# Editing a nanobody against a bacterial ABM domain protein

A proline, the first of an adjacent pair in a loop, offers its nonpolar ring at the edge of this binding site, beside a helical surface and a strand. The target is a bacterial ABM domain-containing protein, and the binder is a nanobody.

Target sequence: MSGQQVTVTARLKVKQGLEDRLREEFEPVIALTRSEDGCINYDLHQSIEDPSLFLLHENWASQAILDLHLQQPYIRALGAKAEEFLVEPPEVKLWQQIVNN

Starting nanobody: EVQLVESGGGLVQAGGSLRLSCAASGRLFFFDAVGWFRQAPGKERTFVARIYVKSGNTYYADSVKGRFTISRDNAKNTVYLQMNSLKPEDTAIYYCAAQWMYGDRPLLEYWGQGTQVTVSS

Structure prediction before any mutation:
């Protein structure tokens, strides 16, 4: 629960022709998010094979910290606009890292 | 930008019925779920009903189960709450919310401004 790191993946499928719009929307959000206390990483990726497909890969110090992130005004503003540039809802999944070796 | 508007509230006698509507400027069914919540005077907002967009599955608070029905009309971009057998304790401001979900946990939510329902005895 508290204190255990959480990994997040978000799959984002962009409307054809709006890939640059997604990059522009995320640029300030990435900077703000990376400065949040307990954000370990917040990295946006574009698929090599499908330019309209993006992956957000994140790690947070705890579930409680992730919850605070989701309440940030800039996250809420981004979500409110998502229908304008995404073809479908983001696919969000939460993970716990399995530590081996 | 998504903006939600509730309608259909009003004054009704106990035992009566009302149908609430939730409409949006953007695509309401772009979200994972749409829910109805209510807030009685001086109390916290509480869950009433939810419909999941992909599955069509519906869920209800125990206090309204069997009396209220949530439904949707994709063509009209609208979600409804049919409220039957109303009781004075159902008196509240009713809000709809468009929700991004992880399982049954809301991650992000956008709220309407609410519609008043008043049930007189």

Numbering runs sequentially along each chain, without an antibody scheme. All structures and effects on binding here are a prediction model's educated guesses, and none has been measured.

At the start, the binder's CDR1 lies against the target's Ala82, Glu83 and the loop containing that proline, Pro89. CDR3 spans the proline pair, the strand around Val92 and helical residues from Gln63 to Ala80. Each variant is compared with its parent, the best design so far.

## Val53 to Phe and Tyr102 to Ala

What happens when CDR2 gains a ring and CDR3 loses one? The variant ranks better and becomes the parent. Position 53 makes no lasting target contact with either side chain. Tyr102 rests against the target's Lys93 and Leu94, whereas alanine only grazes Val92 and Leu94. The tyrosine seems dispensable, but neither edit can be credited alone.

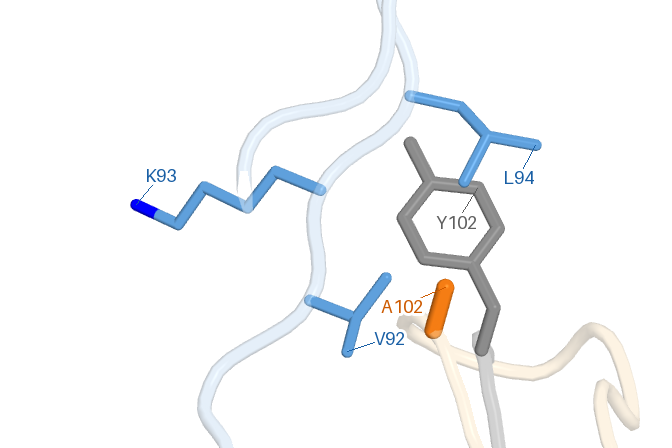
Tyr102 to Ala beside Val92, Lys93 and Leu94, with the old side chain gray, the new one orange and target residues blue. Each close-up shows one of several predicted models, with close polar atoms joined by dashes; only those that persist from model to model count as bonds in the text.

## Glu109 to Ser

Does a small, neutral side chain suit this CDR3 position? The predicted effect is positive, and the edit is carried forward. Both residues hydrogen-bond to the target's Arg76 through their backbone, so the contacts do not explain the gain. Shedding a negative charge near an acidic target might contribute.

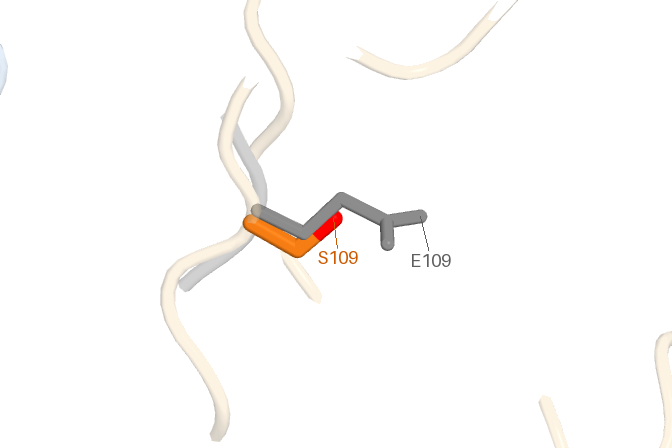
Glu109 to Ser, with no target residue near enough to draw.

## Phe30 to Ser

Can serine replace this CDR1 ring? The variant ranks far worse and is dropped. Phe30 touches the target's Ala82, Glu83 and the loop from Leu86 to Pro89. Serine reaches only Glu83, with which it forms a hydrogen bond, and the binder's Leu108 loses contact with Arg76. That bond is apparently poor compensation for broad nonpolar packing.

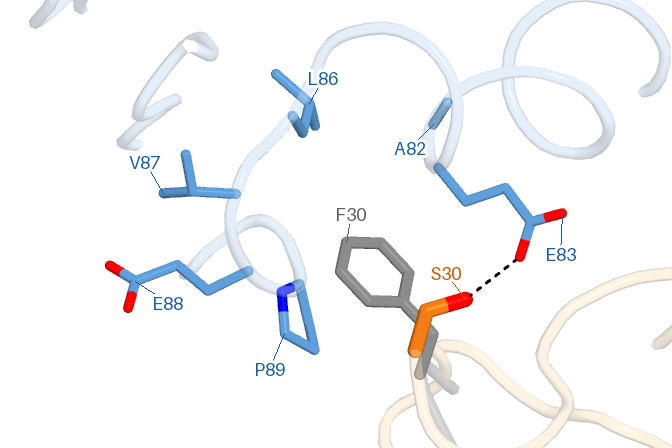
Phe30 to Ser beside the target's Ala82, Glu83 and Leu86 through Pro89.

## Leu107 to Pro

How does proline fare here in CDR3? It is predicted to be very harmful. The parent's leucine lies against the target's Leu70 and Val92, while the variant cannot be placed reliably. Proline shortens the side chain and constrains the backbone, and either could be responsible.

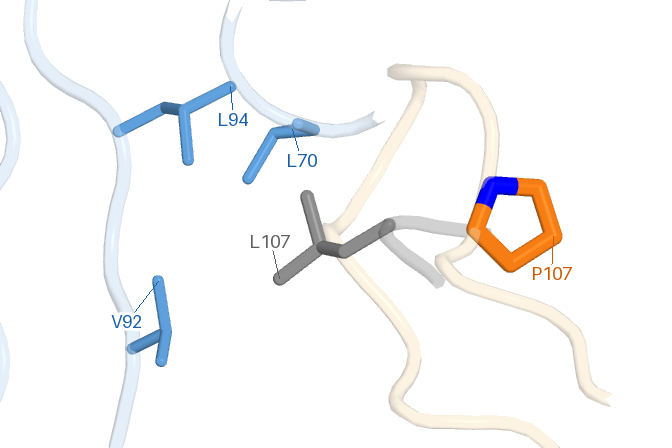
Leu107 to Pro, overlaid on the parent's pose near Leu70, Val92 and Leu94.

## Leu107 to Ala

What about alanine at the same position? The variant is less likely to bind, by the model, and is set aside. Alanine just brushes the target's Leu70 and loses Val92, although the binder's Ala102 now meets that valine. A methyl group seems too short to cover this hydrophobic patch.

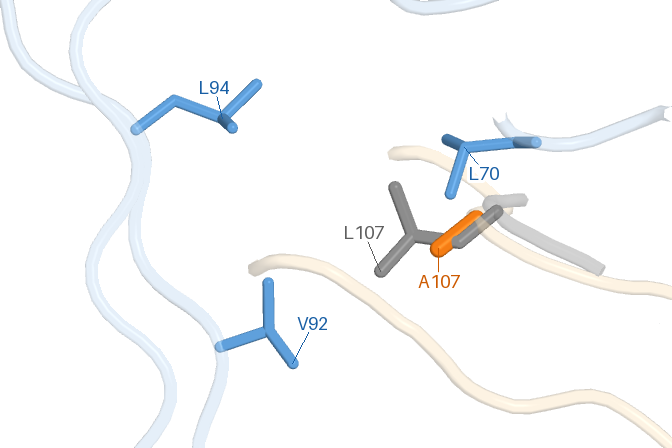
Leu107 to Ala near the target's Leu70, Val92 and Leu94.

## Trp100 to Phe

What does a smaller aromatic do at the proline pair? It is predicted to be helpful, and this variant becomes the parent. In the previous parent, CDR3's Trp100 hydrogen-bonds to the backbone of the target's Gly79 and touches Ala82, Pro89 and Pro90. Phenylalanine gives up that bond and Ala82, but lies against Gly79 and both prolines.

Elsewhere, the binder's Asp32 gains contact with Pro89 and Ala102 with Val92, while Phe30 loses Val87. Aromatic faces pair well with proline rings, and the smaller one may let its neighbors settle closer.

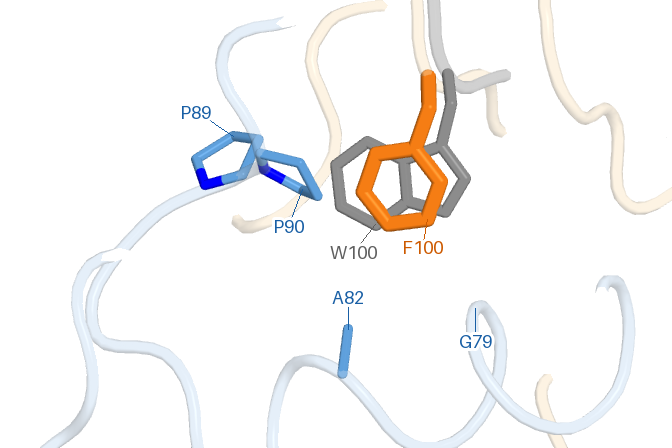
Trp100 to Phe among the target's Gly79, Ala82, Pro89 and Pro90.

## Asp32 to Pro and Arg105 to Gly

What follows from putting proline in CDR1 and glycine in CDR3? The predicted effect is strongly negative, so the parent stays. Pro32 still touches the target's Pro89, but Gly105 loses the arginine's contact with Gln63, and the binder's Leu108 parts from Ile75. Both edits also change backbone flexibility, and their shares of the damage cannot be separated.

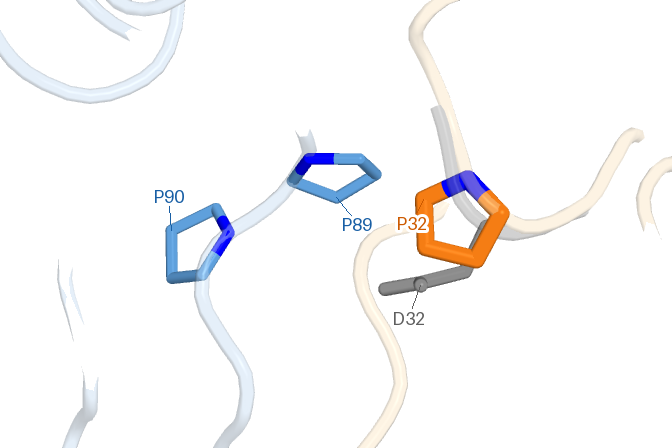
Asp32 to Pro beside the target's Pro89 and Pro90.

## Arg27 to Tyr and Arg105 to Leu

Can two arginines give way to uncharged residues? The pair ranks far worse, and the model finds no dependable binding arrangement. In the parent, CDR1's Arg27 forms a salt bridge with the target's Glu83, and Arg105 touches Gln63. Tyrosine cannot form that bridge, but this variant alone does not show which edit matters more.

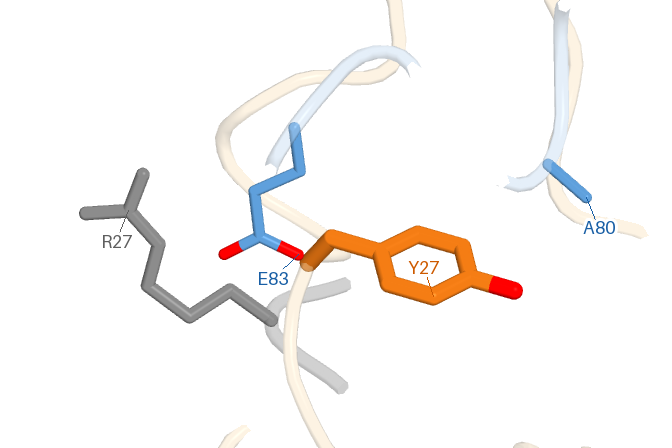
Arg27 to Tyr, overlaid on the parent's pose near Ala80 and Glu83.

## Arg105 to Leu

What does the leucine do by itself? It ranks worse and is not kept. Where arginine lies against the target's Gln63, leucine only skims Gln63 and Leu94. A long, charged side chain probably suits this polar spot, where the starting design also had a salt bridge to Asp67. The loss is milder than with both edits, suggesting that Arg27 to Tyr adds harm of its own.

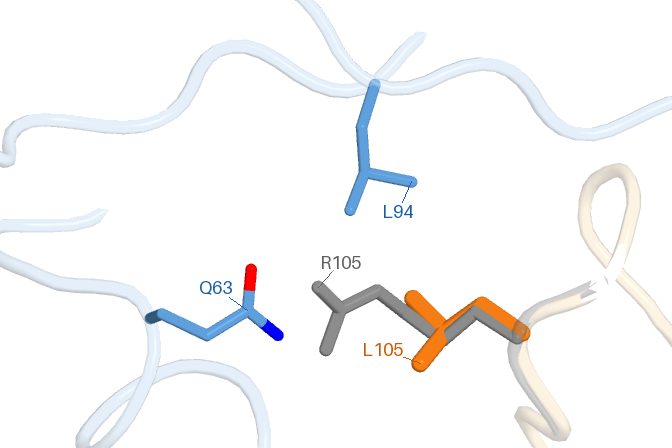
Arg105 to Leu near the target's Gln63 and Leu94.

## Gly26 to Tyr and Arg105 to Glu

How do added bulk in CDR1 and a reversed charge in CDR3 fare together? By the model, the variant is much less likely to bind, and its placement is uncertain. The parent's Gly26 sits at the fringe of the target's Glu83, and Arg105 meets Gln63. Tyrosine might crowd the loop, or glutamate might be repelled by Asp67, but neither is tested alone.

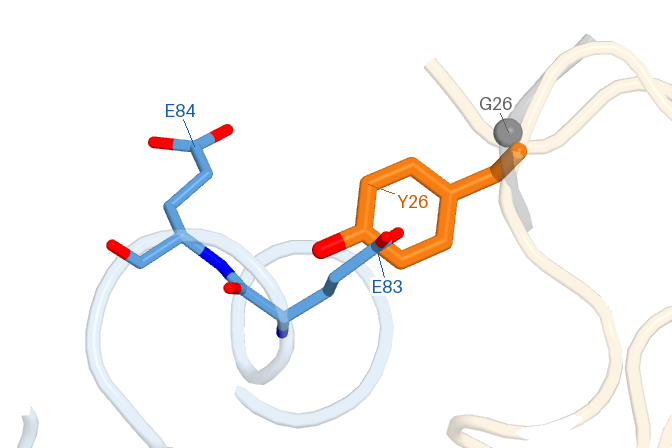
Gly26 to Tyr, overlaid on the parent's pose near Glu83 and Glu84.

## Leu107 to Phe

Is there room for a ring at position 107? The edit is predicted to be harmless, though it brings no clear gain and the parent stays. Phenylalanine keeps leucine's contacts with the target's Leu70 and Val92 and also reaches Val8. The patch seems to accept extra hydrophobic bulk without rewarding it.

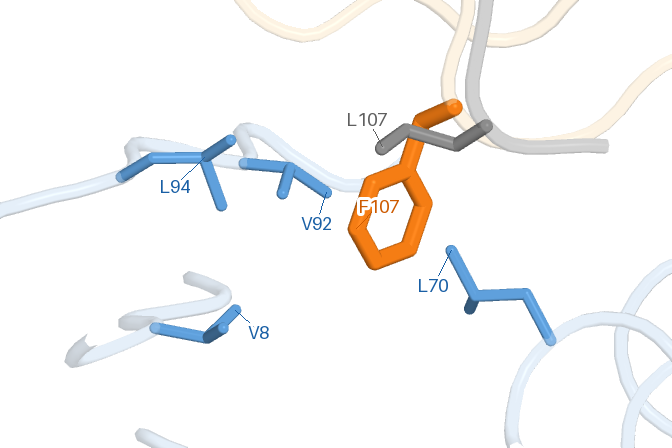
Leu107 to Phe among the target's Val8, Leu70, Val92 and Leu94.

## Asp32 to Glu and Leu107 to Ala

What if a longer acid in CDR1 accompanies alanine in CDR3? The predicted effect is negative, and both edits are dropped. Glu32 touches the target's Pro89 as aspartate does, while Ala107 again loses Val92 and scarcely reaches Leu70. Alanine alone ranked worse in an earlier parent, so it could account for this result, leaving glutamate's effect unknown.

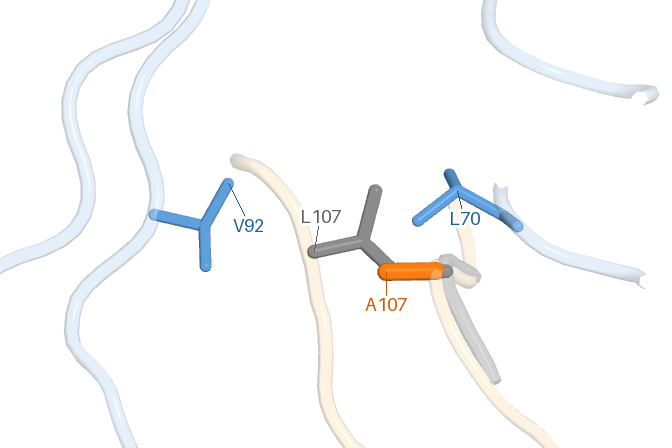
Leu107 to Ala beside the target's Leu70 and Val92.

## Asp32 to Gly

Does position 32 need a side chain? The glycine variant ranks worse than the parent. Aspartate rests against the target's Pro89, and glycine leaves only a faint contact. Lost packing or a looser CDR1 could explain the drop.

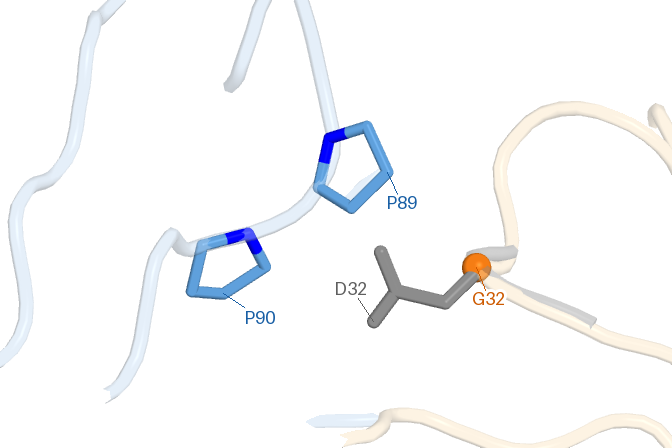
Asp32 to Gly beside the target's Pro89 and Pro90.

## Phe30 to Met

Can a flexible hydrophobic chain stand in for the ring? It is predicted to be very harmful. Methionine keeps the target's Glu83, Leu86 and Glu88 and picks up Val87, but loses Ala82 and Pro89. The binder's Val2 also separates from Ala80, and Asp32 from Pro89. Hydrophobicity alone seems insufficient, so the flat, rigid shape of phenylalanine probably matters.

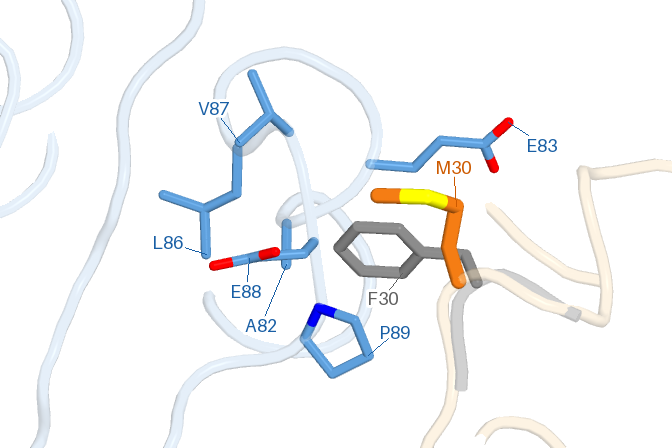
Phe30 to Met beside the target's Ala82, Glu83 and Leu86 through Pro89.

## Leu108 to Ile and Tyr110 to Arg

How does the target's helix respond to two edits late in CDR3? The variant ranks far worse and is discarded. Leu108 lies against the target's Ile75, whereas isoleucine only grazes Ile75 and Gly79. Tyr110 covers Arg76, Gly79 and Ala80 and hydrogen-bonds to the backbone of Arg76 and Ala80, while arginine holds no lasting contact.

The binder's Ser109 also loses its bond to Arg76, and Val2 and Asp32 lose their contacts. Removing the tyrosine is the likelier cause, though neither edit is isolated.

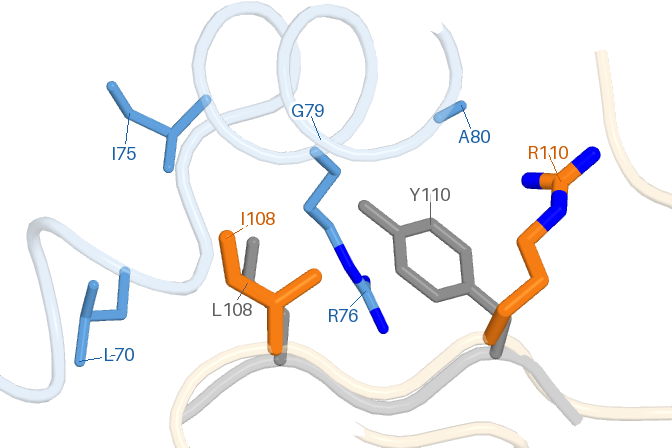
Tyr110 to Arg and Leu108 to Ile near the target's Leu70, Ile75, Arg76, Gly79 and Ala80.

## Phe30 to Asn

Would an amide serve at position 30? The model rates this variant much less likely to bind and cannot settle on how it sits. Phenylalanine spans the target's Ala82, Glu83, Leu86, Glu88 and Pro89. Like serine and methionine, asparagine lacks the broad ring this surface appears to favor.

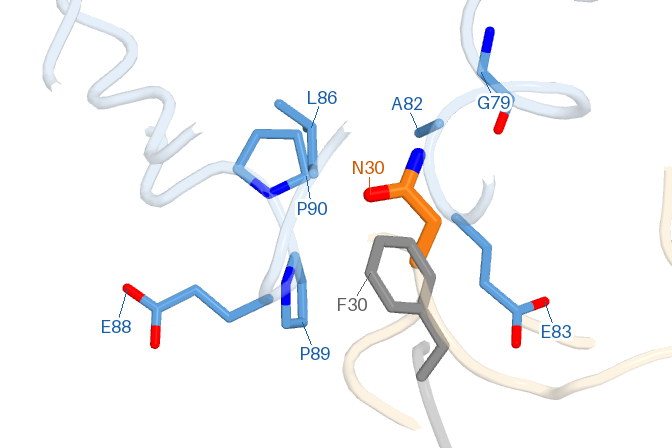
Phe30 to Asn, overlaid on the parent's pose near Gly79, Ala82, Glu83, Leu86, Glu88, Pro89 and Pro90.

## Asp32 to Phe

What does another aromatic beside the prolines do? Its predicted effect is strongly negative. Both side chains touch the target's Pro89, so the contacts leave the drop unexplained. The ring may crowd the binder's Phe30 and Phe100, which already meet that proline.

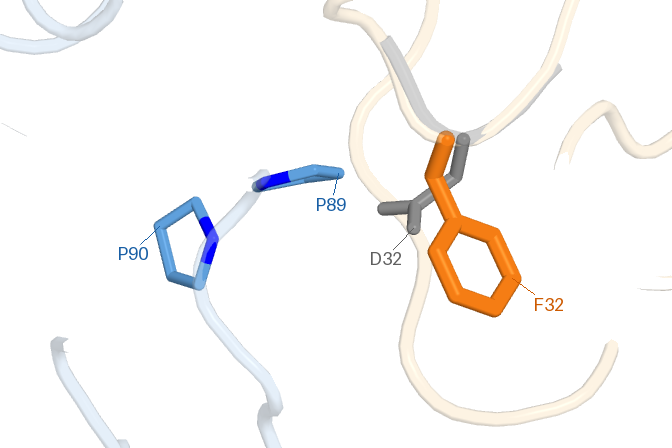
Asp32 to Phe beside the target's Pro89 and Pro90.

## Leu107 to Ile

Does the branching of this side chain matter? The variant ranks about level with the parent, which is retained. Isoleucine touches the target's Leu70 and Val92 just as leucine does. Sufficient nonpolar reach appears to count for more here than exact shape.

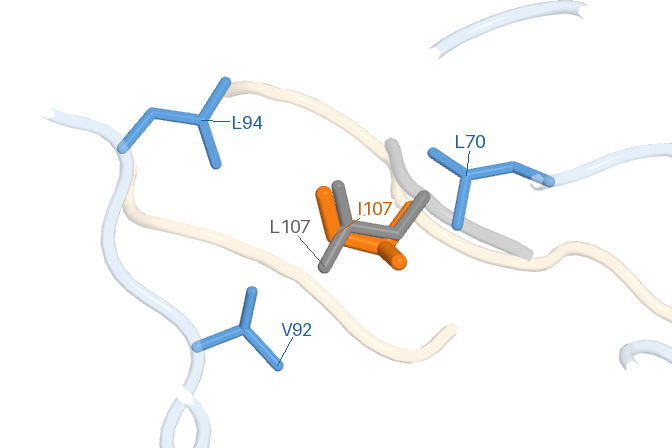
Leu107 to Ile near the target's Leu70, Val92 and Leu94.

## What this target wants from a binder

The best design carries Val53 to Phe, Tyr102 to Ala, Glu109 to Ser and Trp100 to Phe. It ranks far better than the start, and the model is confident of its interface.

Final nanobody: EVQLVESGGGLVQAGGSLRLSCAASGRLFFFDAVGWFRQAPGKERTFVARIYFKSGNTYYADSVKGRFTISRDNAKNTVYLQMNSLKPEDTAIYYCAAQFMAGDRPLLSYWGQGTQVTVSS

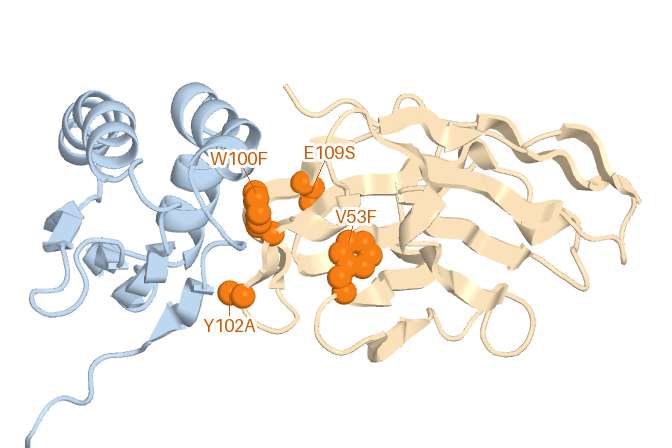
The final complex, with the target pale blue, the binder pale orange and side chains that differ from the start as orange spheres.

The predictions favor phenylalanine at binder positions 30 and 100, meeting the target's Pro89, with aspartate alongside at 32. Position 107 needs a sizable hydrophobic side chain against Leu70 and Val92, and leucine, isoleucine and phenylalanine serve about equally. Serine is preferred to glutamate at 109, where the backbone makes the bond to Arg76, and arginine to leucine at 105, beside Gln63.

Evidence from paired edits, which is less direct, supports keeping Arg27 for its salt bridge to Glu83 and Tyr110 for its packing and hydrogen bonds along the helix. It also suggests that alanine suffices at 102.

The predictions argue against serine, asparagine or methionine at 30, glycine or phenylalanine at 32, and alanine or proline at 107. Overall, they favor well-fitted rings and hydrophobic side chains on the target's nonpolar patches, with arginines at the polar edges.